Student: The target is a TetR family transcriptional regulator C-terminal domain-containing protein from Actinomycetes. Its largely helical site mixes charged side chains with greasy and aromatic ones. How should a nanobody meet both?

Target: MTYAVLRYVRRNLERQEMLRLLALMAAEASAPDHPAHEWFRDRYERVVTAFTTAVRRDQELGRISNRRHPELIAAALVAMWDGLQLQWLIDPRRDLLAGMSAGLEDLLGDPAVGDRHP

Starting nanobody: EVQLAESGGGLVEPGGSLRLSCAASGRISKNTLFGWGRQAPGKQRELVATILNKDVALYVDSVKGRFTISRDNAKNTVYLQMNSLKPEDTAVYYCNAFDLLVPFVDLDSWGQGTQVTVSS

The predicted pose of the binder on its target:
């Protein structure tokens, strides 16, 4: 799962202007009467559900700890991604890929990470 | 893969109007969003407008109130109605398609472009 997420993050580095417009609309659409409100709600639901399924599978395979609900892990992953990406959109000198990599390790507890020394 | 073909460009006086069309074909899904970008001489391509659904569109500030993006789902055609055109709107206009998988963008396609020239 971590590899797939980082692959999409690398693609996003080339789509800064599009992602900036989408971030602006997402914030505006938080108002319930905004015309895009249901569209963004449905999109977030689909994305969180897809990550929940992937997290649950990795928990069942012993790749991720099963002590936390997969839905909560998935929601936190999407929130972390949105937040780090927004910081990068504001200041592109930030290393979005490194931030996502470190955040995924913290969130998912990658079993192979314990031997890596900075 | 999405194929995009723009049309409707031309020469127009300031204050005039043009309507651009973009015929889309190929692999189109419910996650596929359409938009328009433009590239003026000597400048980088910039996004102009994106349409999320029939009722919801995003515009850059420089065209808000003057340009309207719309989509005919039956024909897979996207339109850009450009009113109150200014010389600074002179550019090659490109149709754009991408898949939005919040928080990321996937599959990004651009057409070959159509020239819009606004001159007195």
């Amino acid at each position: 799962m971590t590899y797939a997420v980082l692959r999409y993050v690398r693609r996003n580095l080339e789509r800064q202007e599009m992602l900036r417009l989408l971030a602006l609309m997402a914030a505006e659409a938080s108002a319930p009467d905004h015309p895009a409100h249901e569209w963004f709600r449905d999109r977030y639901e689909r994305v969180v559900t897809a990550f929940t399924t992937a997290v649950r599978r990795d928990q069942e395979l012993g790749r991720i700890s099963n002590r936390r609900h997969p839905e909560l892990i998935a929601a936190a992953l999407v929130a972390m991604w949105d937040g780090l990406q927004l910081q990068w959109l504001i200041d592109p000198r930030r290393d979005l890929l490194a931030g996502m990599s470190a955040g995924l390790e913290d969130l998912l507890g990658d079993p192979a990470v314990g031997d890596r020394h900075p | 893969e999405v194929q995009l073909a723009e049309s409707g460009g031309g020469l127009v006086e300031p204050g005039g109007s043009l309507r651009l069309s973009c015929a889309a074909s190929g692999r189109i899904s419910k996650n596929t969003l359409f938009g328009w970008g433009r590239q003026a001489p000597g400048k980088q391509r910039e996004l102009v407008a994106t349409i999320l659904n029939k009722d919801v569109a995003l515009y850059v500030d420089s065209v808000k109130g003057r340009f309207t993006i719309s989509r005919d789902n039956a024909k897979n055609t996207v339109y850009l109605q450009m009113n109150s055109l200014k010389p600074e709107d002179t550019a090659v206009y490109y149709c754009n398609a991408f898949d939005l998988l919040v928080p990321f963008v996937d599959l990004d396609s651009w057409g070959q472009g159509t020239q819009v020239t606004v001159s007195s």

Tutor: Each edit tests that against the baseline, the best design so far. Structures and binding changes alike are computed, not measured. Numbering is sequential along each chain, without an antibody scheme. Edited residues are the binder's, and the partners they contact are the target's.

Student: Is binding lower or higher after L100V+F104I+D106E?

Tutor: Essentially the same, as predicted, so the baseline stays. In CDR3, Val100 loses packing on target Leu22 and Trp39, Ile104 keeps Tyr8 and Trp81, and Glu106 keeps the Arg11 salt bridge while hydrogen-bonding to Tyr8. Losses and gains may cancel.

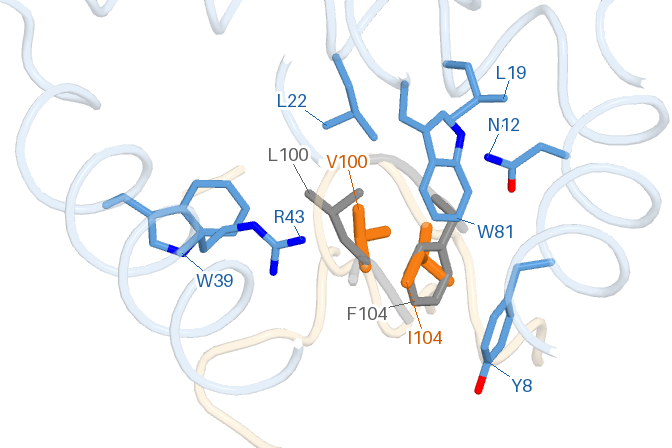
F104I and L100V near target Tyr8, Leu22, Trp39 and Trp81, with old side chains gray, new ones orange and target residues blue. Throughout, dashed lines are the polar contacts of just the one model drawn; a bond that most other predictions lack is treated as absent in the text.

Student: With V102P+L107S, is binding tightened or loosened?

Tutor: Tightened in the model, and both edits carry forward. Val102 packed only on target Tyr44; Pro102 adds Leu22, Phe40 and Arg43, and its ring may stiffen CDR3. Position 107 goes from grazing Arg15 to no steady contact, so proline is the likelier contributor.

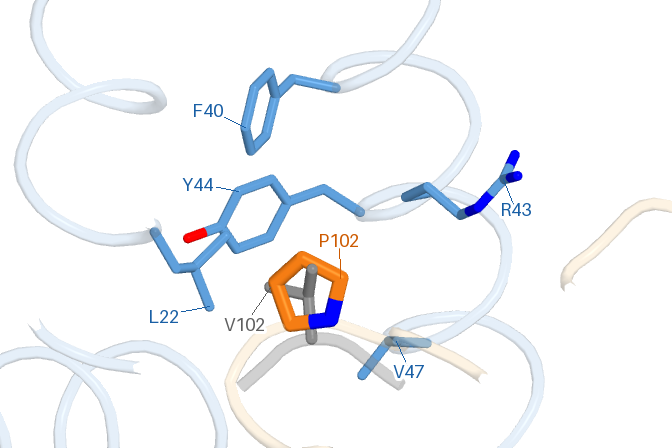
V102P with target Leu22, Phe40, Arg43 and Tyr44.

Student: Is L33F+L101F+P102K harmful or helpful?

Tutor: Predicted harmful. Leu33 in CDR1 packed on target Trp39, Leu101 on Val47, and Pro102 on its largely hydrophobic patch. The variant cannot be placed reliably, so crowding or lysine's charge are only guesses.

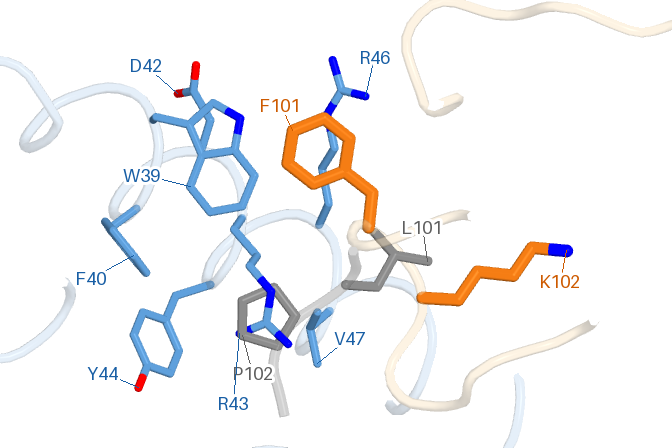
L101F and P102K near target Phe40, Arg43 and Val47.

Student: Does K30D make it bind better?

Tutor: Yes, predicted binding goes up, giving a new baseline. Lys30 in CDR1 put a positive charge beside target Arg46. Asp30 forms a salt bridge there and keeps the backbone hydrogen bond to Arg43, apparently turning repulsion into attraction.

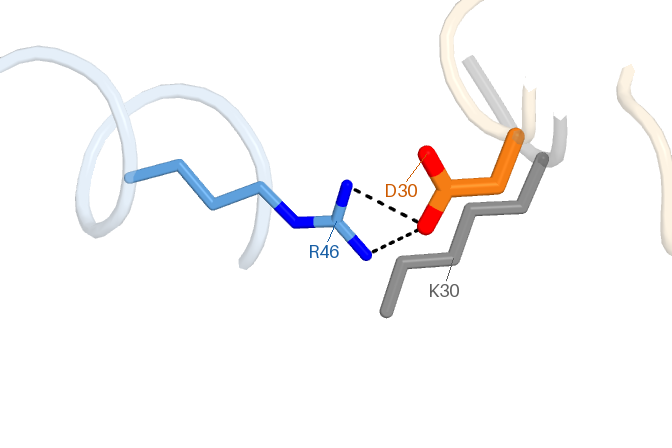
K30D with target Arg46.

Student: Is binding lower or higher after L100V alone?

Tutor: Higher in the prediction, and it is kept. Leu100 touched target Leu22 and Trp39; Val100 retains Leu22, while binder Pro102 picks up Trp39 and Leu101 picks up Arg43. The loop may settle better, but other contacts vanish, and this edit's earlier combination was neutral.

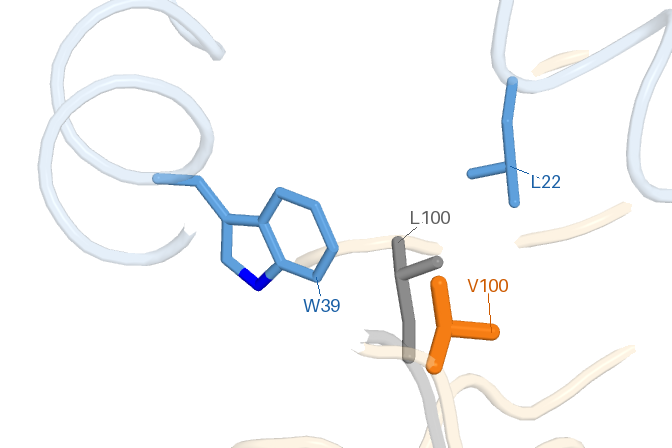
L100V with target Leu22 and Trp39.

Student: Does N31D+L58A+D106E tighten or loosen binding?

Tutor: It tightens modelled binding, and all three join the baseline. Asn31's hydrogen bonds to target Arg43 and Arg46 become salt bridges from Asp31, plausibly the main gain. Ala58 in CDR2 keeps Met25 but gives up Leu21, which binder Thr50 now touches. Glu106 loses the Arg11 salt bridge.

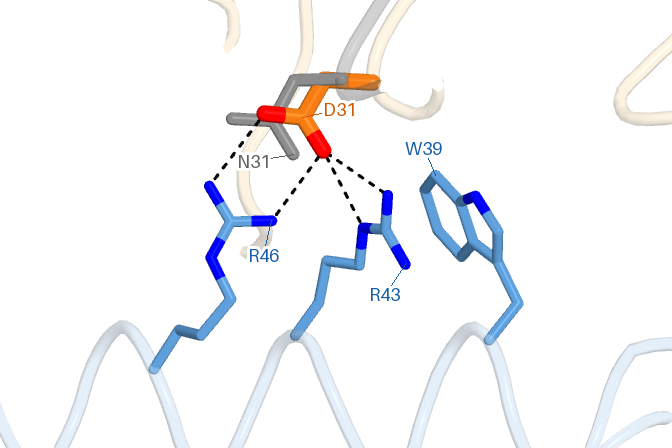
N31D with target Trp39, Arg43 and Arg46.

Student: Is D30W+T50L+A58L+L101D harmful or helpful?

Tutor: Very harmful, by prediction. Trp30 packs on target Trp39 but loses the backbone bonds to it and Arg43. Leu50 and Leu58 both press on Leu21. Asp101 trades packing on Arg43 and Arg46 for salt bridges, so extra charge pairs do not guarantee a better design.

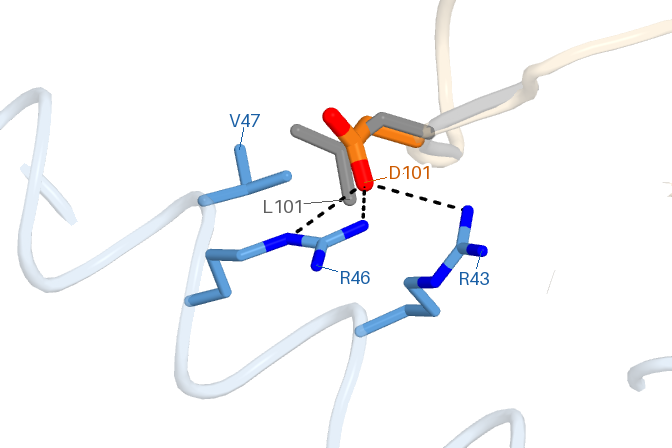
L101D with target Arg43, Arg46 and Val47.

Student: Does D31A+V100T+L101I+P103T improve binding?

Tutor: No, it is predicted to bind far worse, and the pose shifts. Ala31 loses both salt bridges, Thr100 leaves target Leu22, and Ile101 keeps only Arg46. Thr103 gives up proline's Trp81 packing and backbone bonds to Asn12 and Gln85. Several apparent anchors go together, so blame cannot be divided.

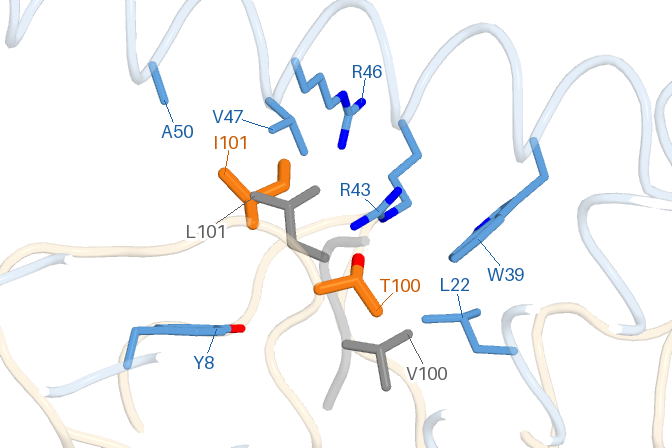
L101I and V100T near target Leu22, Trp39, Arg43 and Arg46.

Student: Is binding lower or higher after I28V+K54V+F104I+V105I?

Tutor: Higher, as computed, and all four carry forward. Val105 packed on target Arg15 and Leu19; Ile105, one carbon larger, also reaches Met18 and Leu22 and adds a backbone bond to Arg15. Val54 finds Ala36, where lysine had no steady partner. Ile104 retains Tyr8 and Trp81, and position 28 stays off the interface. Fuller hydrophobic packing probably explains the gain.

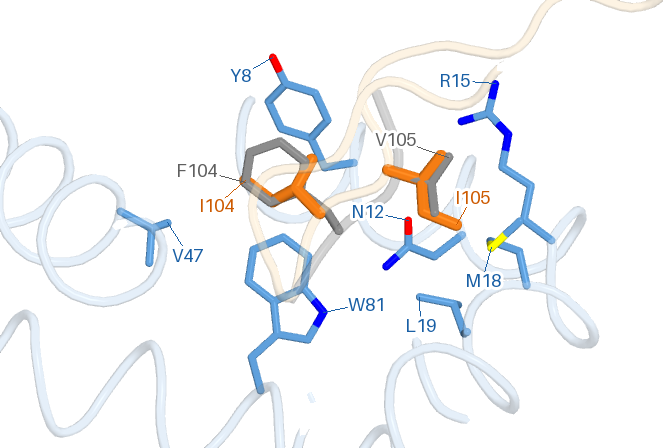
V105I and F104I with target Tyr8, Arg15, Met18, Leu19 and Trp81.

Student: With A57L, is binding tightened or loosened?

Tutor: Greatly loosened in the model. Ala57 in CDR2 only brushed target Met25, and Leu57 has no lasting contact. Yet binder Asp30 loses both backbone bonds and Leu52 leaves Met25. Local contacts don't explain this; the bulk may disturb the loops indirectly.

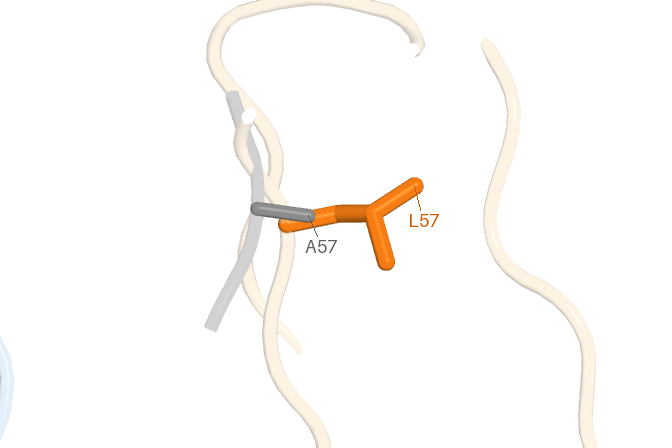
A57L, with no target residue close enough to draw.

Student: Is L52Y+F98W+P102Q+D108M harmful or helpful?

Tutor: Strongly harmful, the prediction says. Tyr52 trades target Trp39 for Ala36 and Phe40, and Trp98 adds Leu22 to Met18. Gln102 abandons Phe40 and Arg43 for Leu22, while Met108 replaces the Arg15 salt bridge with packing. Losing the proline and that charge pair may outweigh the new contacts.

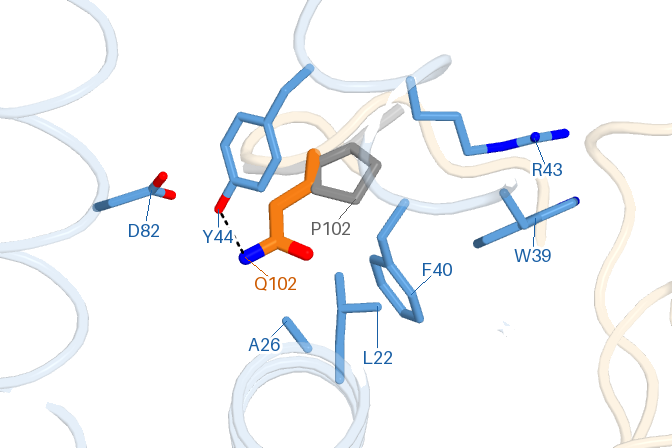
P102Q near target Leu22, Phe40 and Arg43.

Student: Does F98A make it bind better?

Tutor: No, predicted binding stays about the same, as does the baseline. Phe98 packed on target Met18, which alanine scarcely reaches. Binder Asp108 gains a salt bridge to Arg11, perhaps compensating, so the ring looks dispensable.

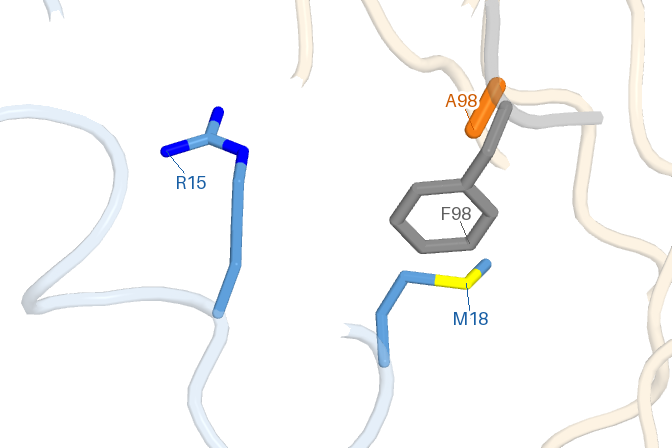
F98A with target Arg15 and Met18.

Student: Is binding lower or higher after A58S+F98W+L101I+I104L?

Tutor: Lower, in the model. Ser58 loses target Leu21 and Ile101 loses Arg46, whereas Trp98 adds Arg15 and Leu104 keeps Tyr8 and Trp81. Thinner packing at 58 and 101 could be responsible, though neither is isolated.

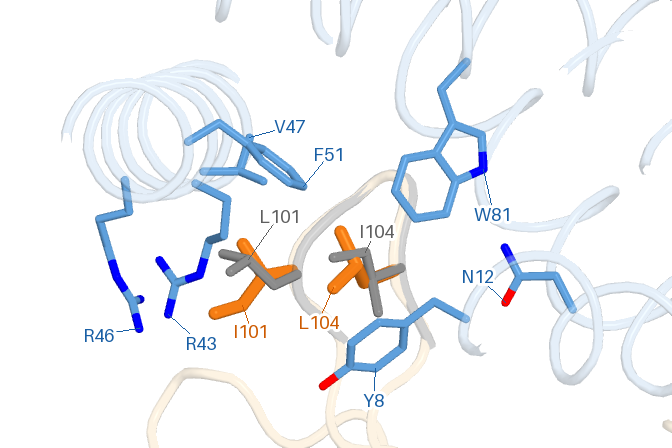
I104L and L101I with target Tyr8, Arg43, Val47 and Trp81.

Student: Does T50L+I105L tighten or loosen binding?

Tutor: It sharply loosens predicted binding. Leu50 adds target Met25 to Met18 and Leu21. Leu105 loses Leu22 and exchanges backbone bonds to Asn12 and Arg15 for one to Arg11. Branching near the backbone may matter at 105, but T50L, present in another large loss, is also suspect.

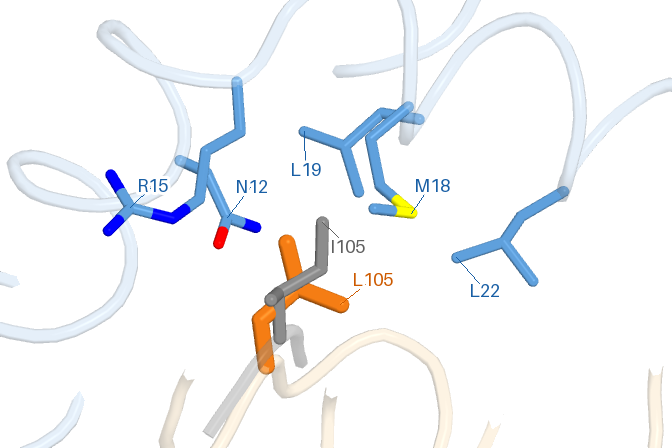
I105L with target Asn12, Arg15, Met18, Leu19 and Leu22.

Student: Is D30S+Y59F+I105V harmful or helpful?

Tutor: Roughly neutral by prediction, so it is not adopted. Ser30 keeps both backbone bonds and adds a hydrogen bond to target Arg43. Position 59 still just grazes Leu21. Val105 loses Met18, Leu22 and the Arg15 backbone bond, which serine's gain may offset.

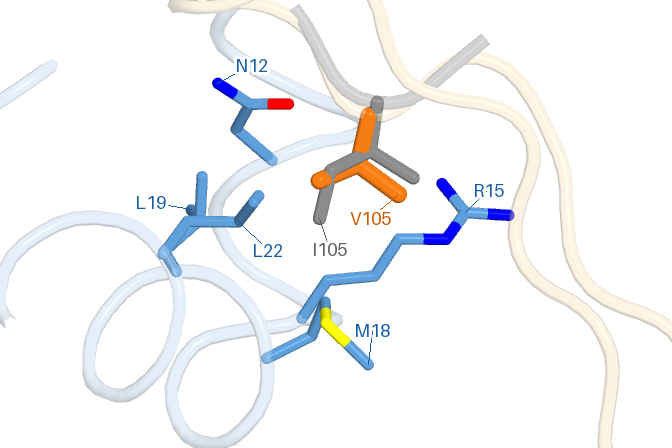
I105V with target Asn12, Arg15, Met18, Leu19 and Leu22.

Student: Does L33A+P103L improve binding?

Tutor: No, expected binding is far worse. Ala33 no longer reaches target Trp39. Leu103 leaves Trp81 and Asn12 for Leu22, Ala23 and Gln85, and binder Ile104 loses Tyr8. This suggests a displaced CDR3 tip on top of lost CDR1 packing.

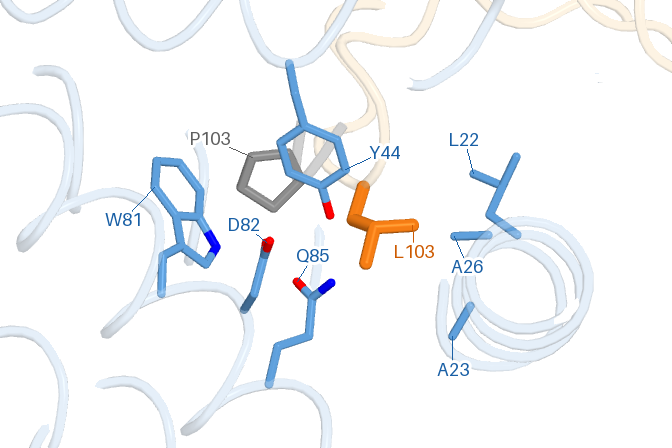
P103L near target Leu22, Ala23, Trp81 and Gln85.

Student: Is binding lower or higher after P102L+S107G?

Tutor: Lower, as modelled. Leu102 keeps target Phe40 but exchanges Arg43 for Leu22, and position 107 still only skims Arg11 and Arg15. Removing proline and adding glycine both free the backbone, which may make CDR3 costlier to order.

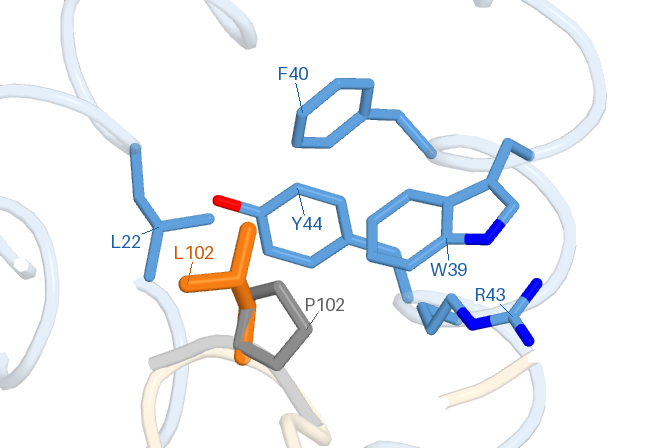
P102L with target Leu22, Phe40 and Arg43.

Student: With D30L+F98I+I105D, is binding tightened or loosened?

Tutor: Much looser in the prediction. Leu30 loses the backbone bonds to target Trp39 and Arg43, while Ile98 holds Met18 and adds Arg15. Asp105 loses all of isoleucine's contacts and merely brushes Tyr8. A carboxylate probably suits that greasy patch poorly, despite nearby Arg15.

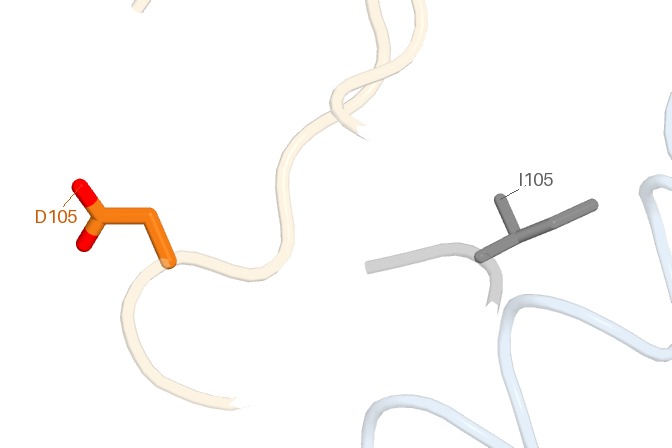
I105D, with the old binder laid onto the new pose and no target residue close enough to draw.

Student: Is N53R harmful or helpful?

Tutor: Neither; it is predicted to be roughly neutral, and the baseline stands. Asn53 in CDR2 hydrogen-bonded to target Trp39, whereas Arg53 finds no steady partner. That bond seems to contribute little.

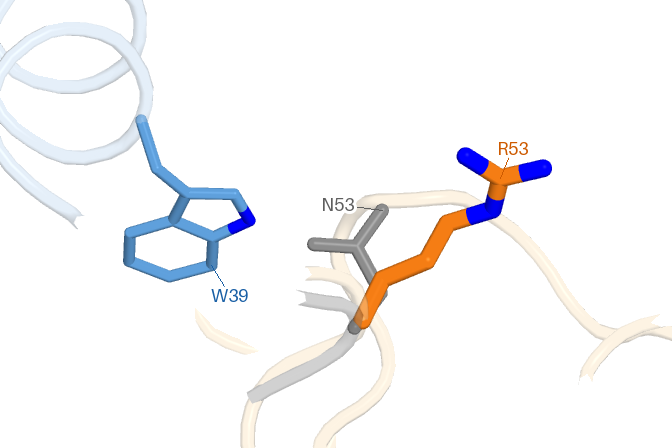
N53R with target Trp39.

Student: Which design is best overall?

Tutor: The baseline reached with I28V+K54V+F104I+V105I, which also carries K30D+N31D+L58A+L100V+V102P+D106E+L107S. Its modelled interface is confident, and its predicted binding is far better than the start's.

Final nanobody: EVQLAESGGGLVEPGGSLRLSCAASGRVSDDTLFGWGRQAPGKQRELVATILNVDVAAYVDSVKGRFTISRDNAKNTVYLQMNSLKPEDTAVYYCNAFDVLPPIIESDSWGQGTQVTVSS

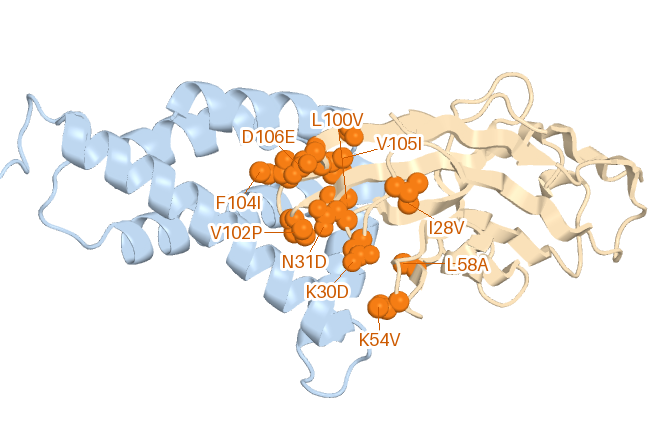
The final complex, target pale blue and binder pale orange, with side chains changed from the start as orange spheres.

Student: So what does this target want?

Tutor: The predictions favor a polar CDR1 edge facing target Arg43 and Arg46: aspartate at binder position 31, and aspartate or perhaps serine at 30. Binder Leu33 and Leu52 cover target Trp39.

In CDR3 they favor compact hydrophobic residues: Val100 on target Leu22, Leu101 along Arg43, Arg46 and Val47, Pro102 on Phe40, Pro103 and Ile104 on Trp81, and Ile105 across Met18, Leu19 and Leu22. Binder positions 53 and 98 look more forgiving.

They disfavor lysine at 30 and leucine at 57, each tested alone. Less certainly, since these edits came in groups, they argue against replacing either proline, large hydrophobes at 30, leucine at 50 or 105, and aspartate at 101 or 105.